An antibody Fv against a Metarhizium cell wall protein

The surface covered by this antibody, on a cell wall protein from Metarhizium, combined a helical stretch, a hydrophobic patch formed by a loop and a strand, and a cluster of basic side chains. All structures and binding outcomes here came from computation, and none was measured.

The target sequence was: MQLTKLIIFASAALGAVAQYDDGLYDEAVYEDSLYDNIDEYAIGAAVYKRPNGGFPPRYLVQHWNKCEKITPPIGGDVQSIRVPHGARCALYRDPHCQHVIPGGVYGPGLKNVGGLPRHAHFIKCHH

The starting Fv was: VH: DVQLQESGPSLVKPSQTLSLTCSVTGDSIRRGFWSWIRKFPGNRLEYMGFVLSNRHKFYNPSLKSRISITRDTSKNQYYLDLNSVTTEDTATYYCANLWKDYWGQGTLVTVSA VL: DIVLTQSPATLSVTPGNSVSLSCRASQSIDNDLHWYQQKSHESPRLLIKYAKYLQSGIPSRFSGSGSGTDFTLSINSVETEDFGMYFCQQDYTERMTFGGGTKLEIK

Numbering ran sequentially along each chain. Antibody residues are marked VH or VL, and unmarked residues belong to the target. Initially, VH lay against Ala42, Ile43, Phe55 and Pro57, while VL Asp30, Asp32 and Asp91 paired with the cluster of Lys49, Arg50 and Arg58. Each mutant was compared with the parent sequence, meaning the best design up to that point.

The first mutant combined VH G32L, F50W and N54D, and it performed on a par with the parent sequence in silico. VH Leu32 kept the glycine's backbone hydrogen bond to Ala42 and reached Leu60, but VH Trp50 lost the phenylalanine's contact with Phe55. VH position 54 stayed clear of the target. Gain and loss may have cancelled, and the swaps were dropped.

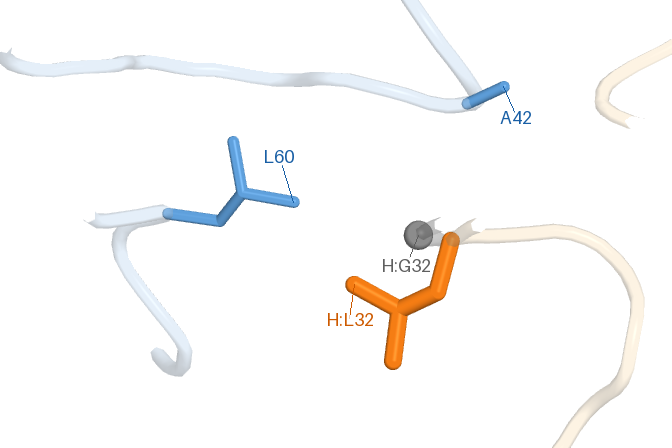
VH G32L is shown near Ala42 and Leu60, with the old side chain gray, the new one orange and target residues blue. Here and below, any dashes link polar atoms that lie close in one sampled model; some don't hold up in repeat predictions, and the text doesn't count them.

VH W99L with VL E94V was predicted to boost binding. In CDR-H3, the tryptophan had only grazed Pro57, whereas the leucine settled against Arg58 and Leu60 as the pose shifted. VL Val94 kept the glutamate's contact with Phe55 without placing a charge beside the ring. Either swap could have improved the hydrophobic fit, and both entered the parent sequence.

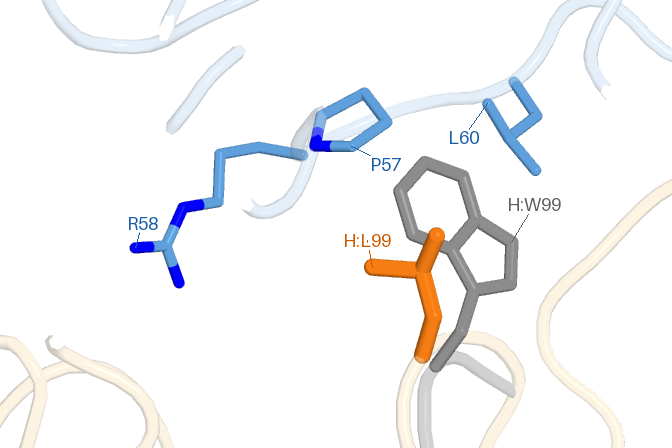
VH W99L is shown with Pro57, Arg58 and Leu60, the old binder overlaid on the new pose.

A mutant carrying VH D27S, VL D32Q and VL R95S underperformed severely in silico. No reliable complex emerged. VL Asp32 had formed salt bridges with Lys49, Arg50 and Arg58, which neutral glutamine could not replace. That seemed the likeliest cause, since the other replaced residues had made little or no contact.

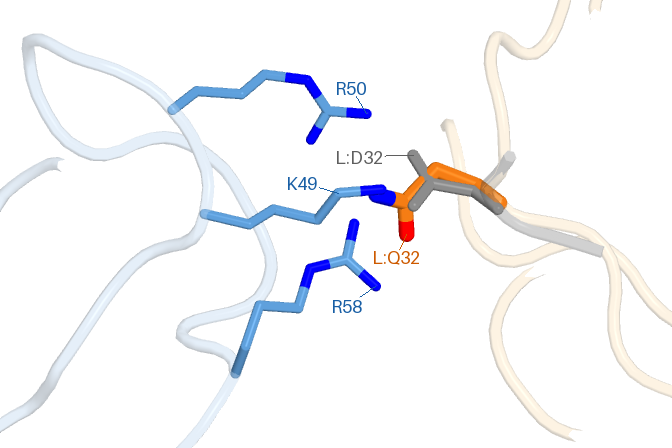
VL D32Q is overlaid on the earlier pose beside Lys49, Arg50 and Arg58.

VH H56W, VL Y50I and VL R95H together left predicted binding about the same. VH His56 had hydrogen-bonded to the Asn37 backbone and touched Ile38 and Asp39, while the tryptophan lay against Tyr20 and Asp39. VL Ile50 retained Arg58 and Pro73 but exchanged Ile74 for Lys49, and VL position 95 made no lasting contact. This apparently even trade was not kept.

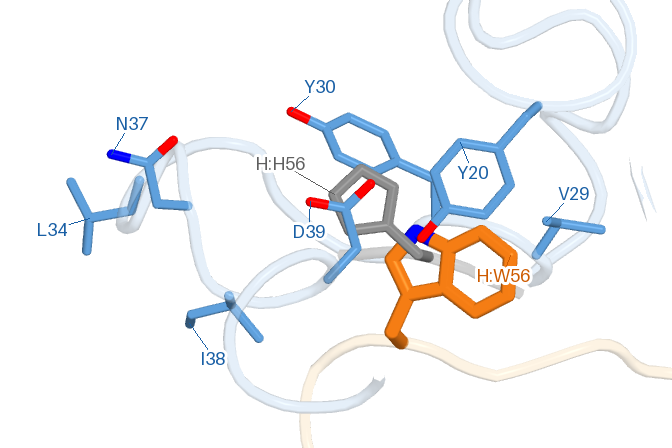
VH H56W is shown among Tyr20, Tyr30, Asn37, Ile38 and Asp39.

Next, VH H56R with VL Y92K matched the parent sequence in silico, without replacing it. The arginine gave up the histidine's contacts and merely brushed Asp21 and Asp39. VL Lys92 rested against Arg50 as the tyrosine had, despite their like charges. The contacts did not explain why this cost so little.

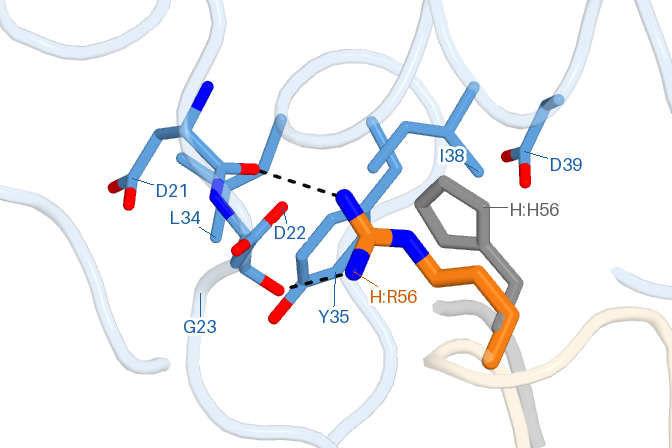
VH H56R is shown with Asp21, Asp22, Ile38 and Asp39.

The combination of VH F50D, VH F58I and VL D91Q was predicted to diminish binding sharply. The complex could not be modelled with confidence. VL Asp91 had formed a salt bridge with Arg58, and VH Phe50 had touched Phe55, while VH Phe58 only skimmed Tyr30. Losing the ion pair or putting a carboxylate beside Phe55 could each have been responsible.

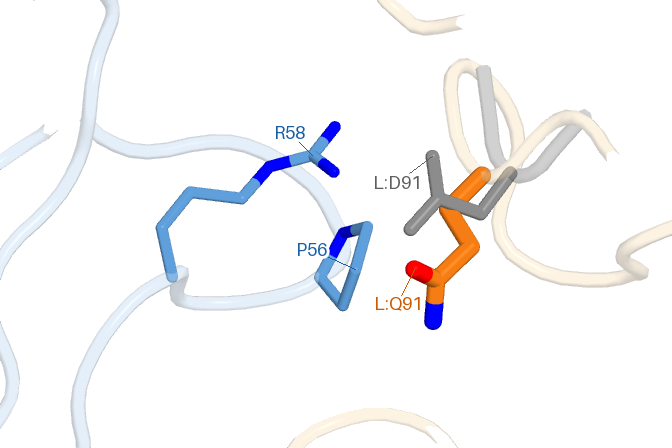
VL D91Q is overlaid on the earlier pose beside Pro56 and Arg58.

With VH G32A and VL Y92H, the mutant underperformed in silico. The glycine's backbone hydrogen bond to Ala42 disappeared, leaving VH Ala32 in faint contact with Ala42 and Leu60. VL His92 hydrogen-bonded to Arg50 where the tyrosine had packed. The lost backbone bond may have mattered, but crowding was a poor explanation, since leucine had earlier preserved it.

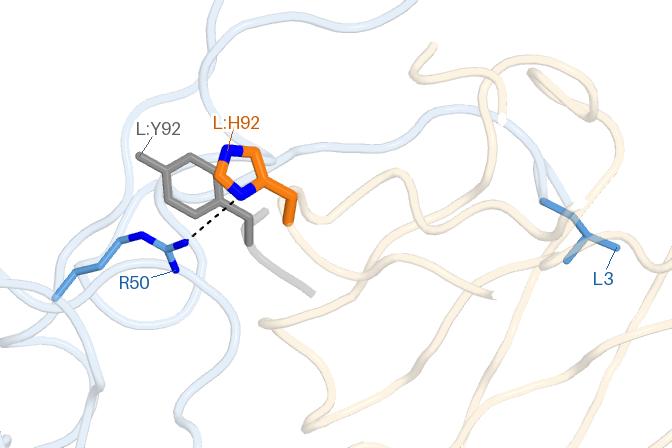
VL Y92H is shown with Leu3 and Arg50.

Predicted binding fell steeply with VL N31V and Y53R. No dependable pose was found. Valine could not make the hydrogen bond from VL Asn31 to Lys49, and arginine replaced the ring that had rested on Pro73. Aromatic rings stack well against proline, so either loss could have contributed.

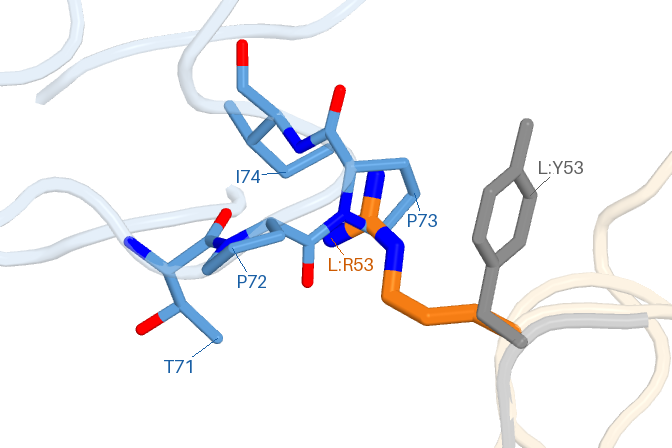
VL Y53R is overlaid on the earlier pose beside Thr71, Pro72, Pro73 and Ile74.

VH R30P plus VL Y92F made no appreciable difference in silico. VH position 30 moved its glancing contact from Ala42 to Gln62. VL Phe92 lay against Arg50 just as the tyrosine had, suggesting that the hydroxyl was dispensable. The parent sequence stood.

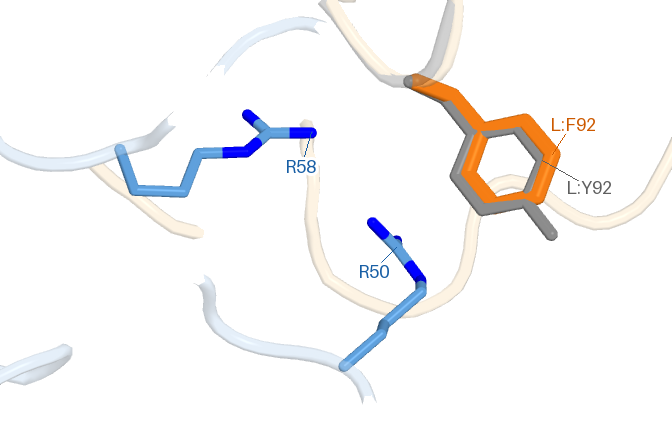
VL Y92F is shown with Arg50 and Arg58, the old binder overlaid on the new pose.

The swaps VH R31F and S53Y were predicted to diminish binding. VH Phe31 added Ile43 to the arginine's contact with Ala42, and VH Tyr53 packed against Leu34 and Ala42, where serine had hardly reached the target. However, the pose shifted, VH Leu52 left Ile38 and Ala42, and VH His56 left Ile38. The new rings may have displaced more useful packing.

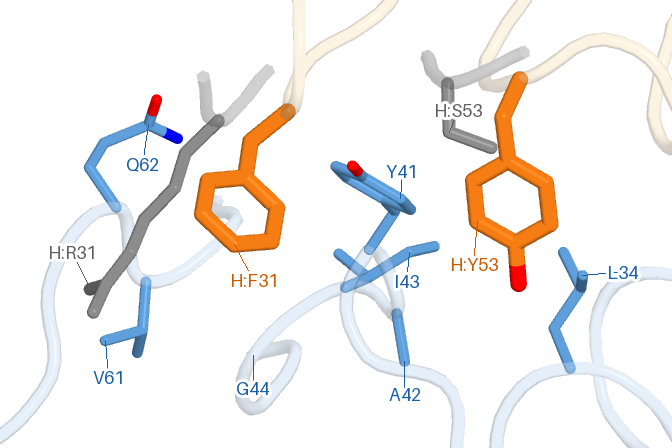
VH R31F and S53Y are shown with Leu34, Ala42, Ile43, Val61 and Gln62.

A mutant with VH L52F, VH H56Y and VL M96P outperformed the parent sequence in silico. In CDR-H2, VH Phe52 kept Ala42 and Ile43 and exchanged Ile38 for Leu60. VH Tyr56 left the histidine's site around Asn37 for Tyr35, Ala42 and Ile43, while VL Pro96 gave up the methionine's contact with Phe55. In the shifted pose, VH Phe33 also reached Leu60. Fuller aromatic coverage plausibly helped, though no swap was tested alone. All three joined the parent sequence.

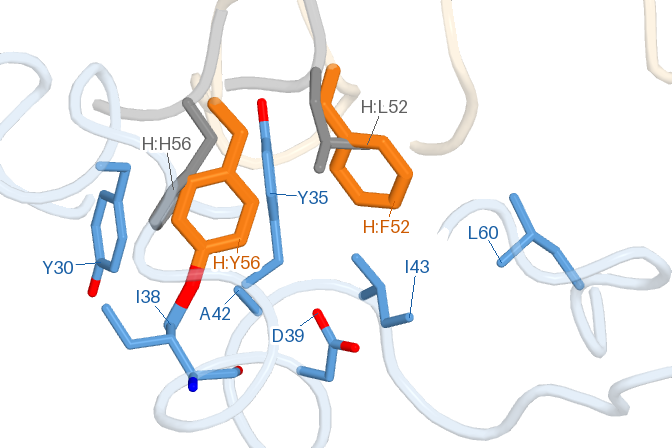
VH H56Y and L52F are shown with Tyr35, Ile38, Ala42, Ile43 and Leu60, the old binder overlaid on the new pose.

VL D32I with Y53M was predicted to diminish binding drastically. Isoleucine offered no charge to Lys49, Arg50 and Arg58, methionine removed the ring from Pro73, and no credible pose remained. Both positions had appeared in earlier collapses, so the blame could not be divided.

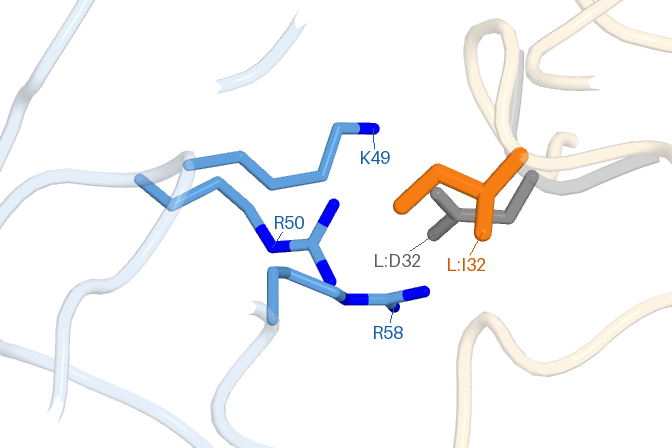
VL D32I is overlaid on the earlier pose beside Lys49, Arg50 and Arg58.

VH Y56R, VH K100L and VL N31D came out roughly level with the parent sequence in silico. The arginine abandoned the tyrosine's packing and only grazed Tyr25 and Ser33, and VH Leu100 lost the lysine's hydrogen bond to Gln62. VL Asp31, however, turned a hydrogen bond with Lys49 into a salt bridge, perhaps compensating. These swaps were not carried forward.

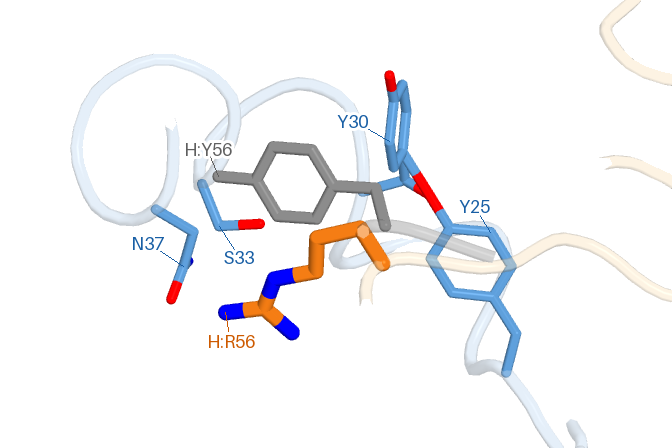
VH Y56R is shown with Tyr25, Tyr30, Ser33 and Asn37, the old binder overlaid on the new pose.

Pairing VH F33M with VL Y92W produced a mutant that underperformed by a wide margin in silico. VH Phe33 had spanned Phe55, Pro57 and Leu60, but methionine reached only Pro56, and VH Phe52 also lost Leu60. VL Trp92 pressed against Arg50, which the tyrosine had by then only brushed. Disruption of the hydrophobic center seemed the likelier cause.

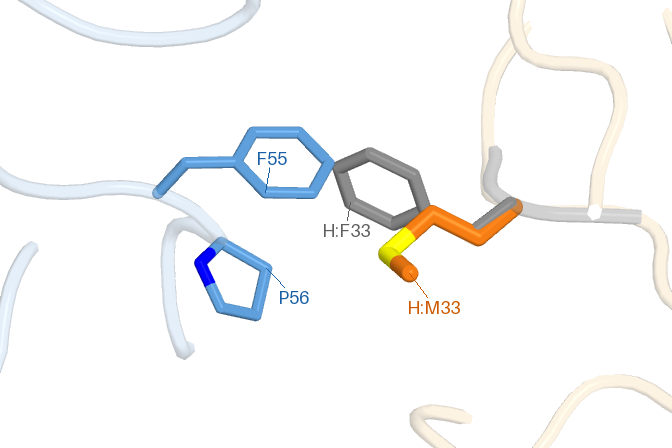
VH F33M is shown with Phe55 and Pro56, the old binder overlaid on the new pose.

For VH F33W with VL Y53S, the prediction was greatly diminished binding. No pose was trustworthy. Tryptophan may have fitted poorly between Phe55, Pro57 and Leu60, though serine's inability to cover Pro73 could equally have accounted for the result.

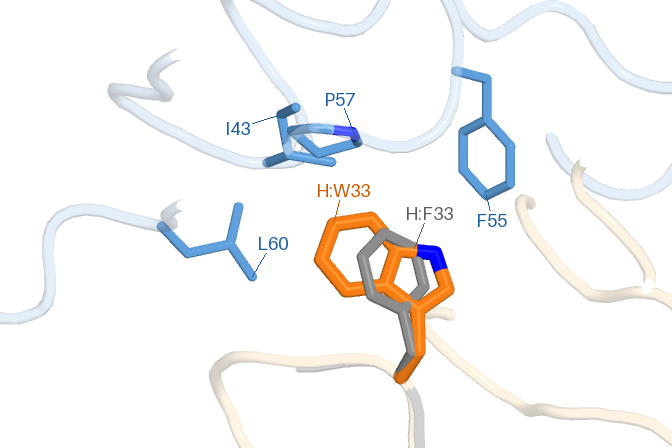
VH F33W is overlaid on the earlier pose beside Ile43, Phe55, Pro57 and Leu60.

The VH R31Y and VL D91Y mutant heavily underperformed in silico. Its placement on the target was uncertain. VH Arg31 had hydrogen-bonded to the backbones of Ile43 and Val61, and VL Asp91 had held Arg58 by a salt bridge and a backbone hydrogen bond. Tyrosines probably could not reproduce these charged and polar contacts.

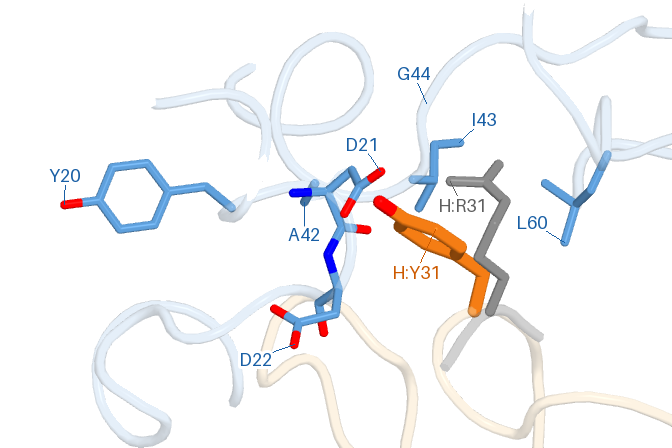
VH R31Y is overlaid on the earlier pose beside Asp22, Ala42, Ile43 and Leu60.

VH F50S with VL N31V was predicted to diminish binding markedly. Serine removed the ring beside Phe55, valine removed the hydrogen bond to Lys49, and no convincing complex formed. Earlier mutants had lost that Phe55 contact without harm, which cast suspicion on the valine, although a cavity left by serine was also possible.

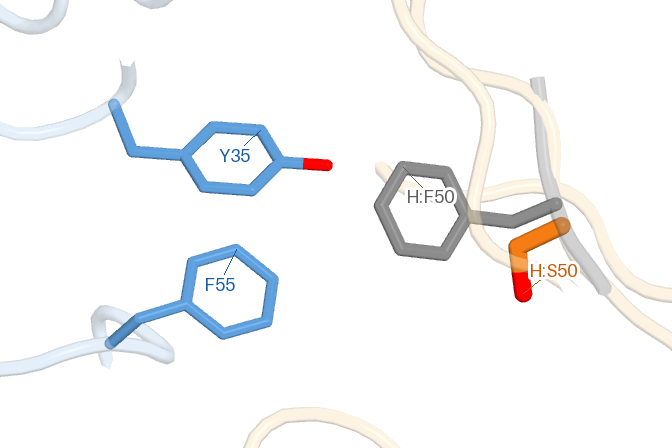
VH F50S is overlaid on the earlier pose beside Tyr35 and Phe55.

The best design overall carried VH L52F, H56Y and W99L with VL E94V and M96P. It outperformed the starting Fv in silico, with an interface predicted at moderate confidence.

Its sequence was: VH: DVQLQESGPSLVKPSQTLSLTCSVTGDSIRRGFWSWIRKFPGNRLEYMGFVFSNRYKFYNPSLKSRISITRDTSKNQYYLDLNSVTTEDTATYYCANLLKDYWGQGTLVTVSA VL: DIVLTQSPATLSVTPGNSVSLSCRASQSIDNDLHWYQQKSHESPRLLIKYAKYLQSGIPSRFSGSGSGTDFTLSINSVETEDFGMYFCQQDYTVRPTFGGGTKLEIK

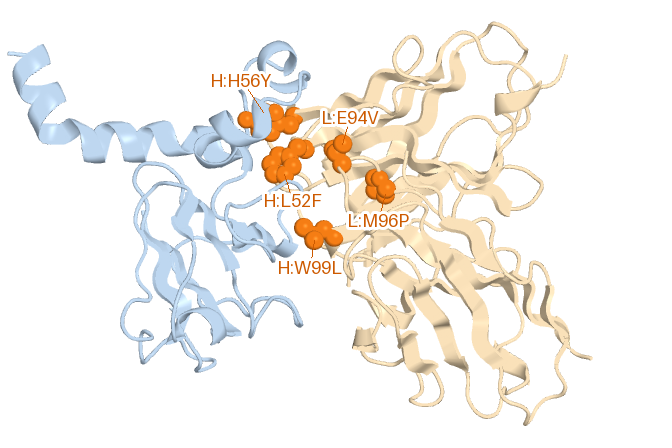
The final complex is shown with the target pale blue, the binder pale orange and side chains that differ from the start as orange spheres.

The predictions favored a binder with an acidic side and a hydrophobic side, although the grouped swaps left each position's role an inference. The basic cluster of Lys49, Arg50 and Arg58 called for aspartates at VL 32 and 91, supported by VL Asp30 and by asparagine or aspartate at VL 31. The hydrophobic surface from Ala42 and Ile43 to Phe55, Pro57 and Leu60 suited phenylalanines at VH 33 and 52, leucine at VH 99 and valine at VL 94. VL Tyr53 covered Pro73, and VH Arg31 supplied hydrogen bonds to the target backbone. VH 56 was more permissive, as was VL 92, which tolerated phenylalanine or lysine.

The changes to avoid, on these predictions, were neutralizing VL Asp32 or Asp91, replacing VH Phe33 or VL Tyr53, and putting valine at VL 31, a small polar residue at VH 50 or an aromatic ring at VH 31.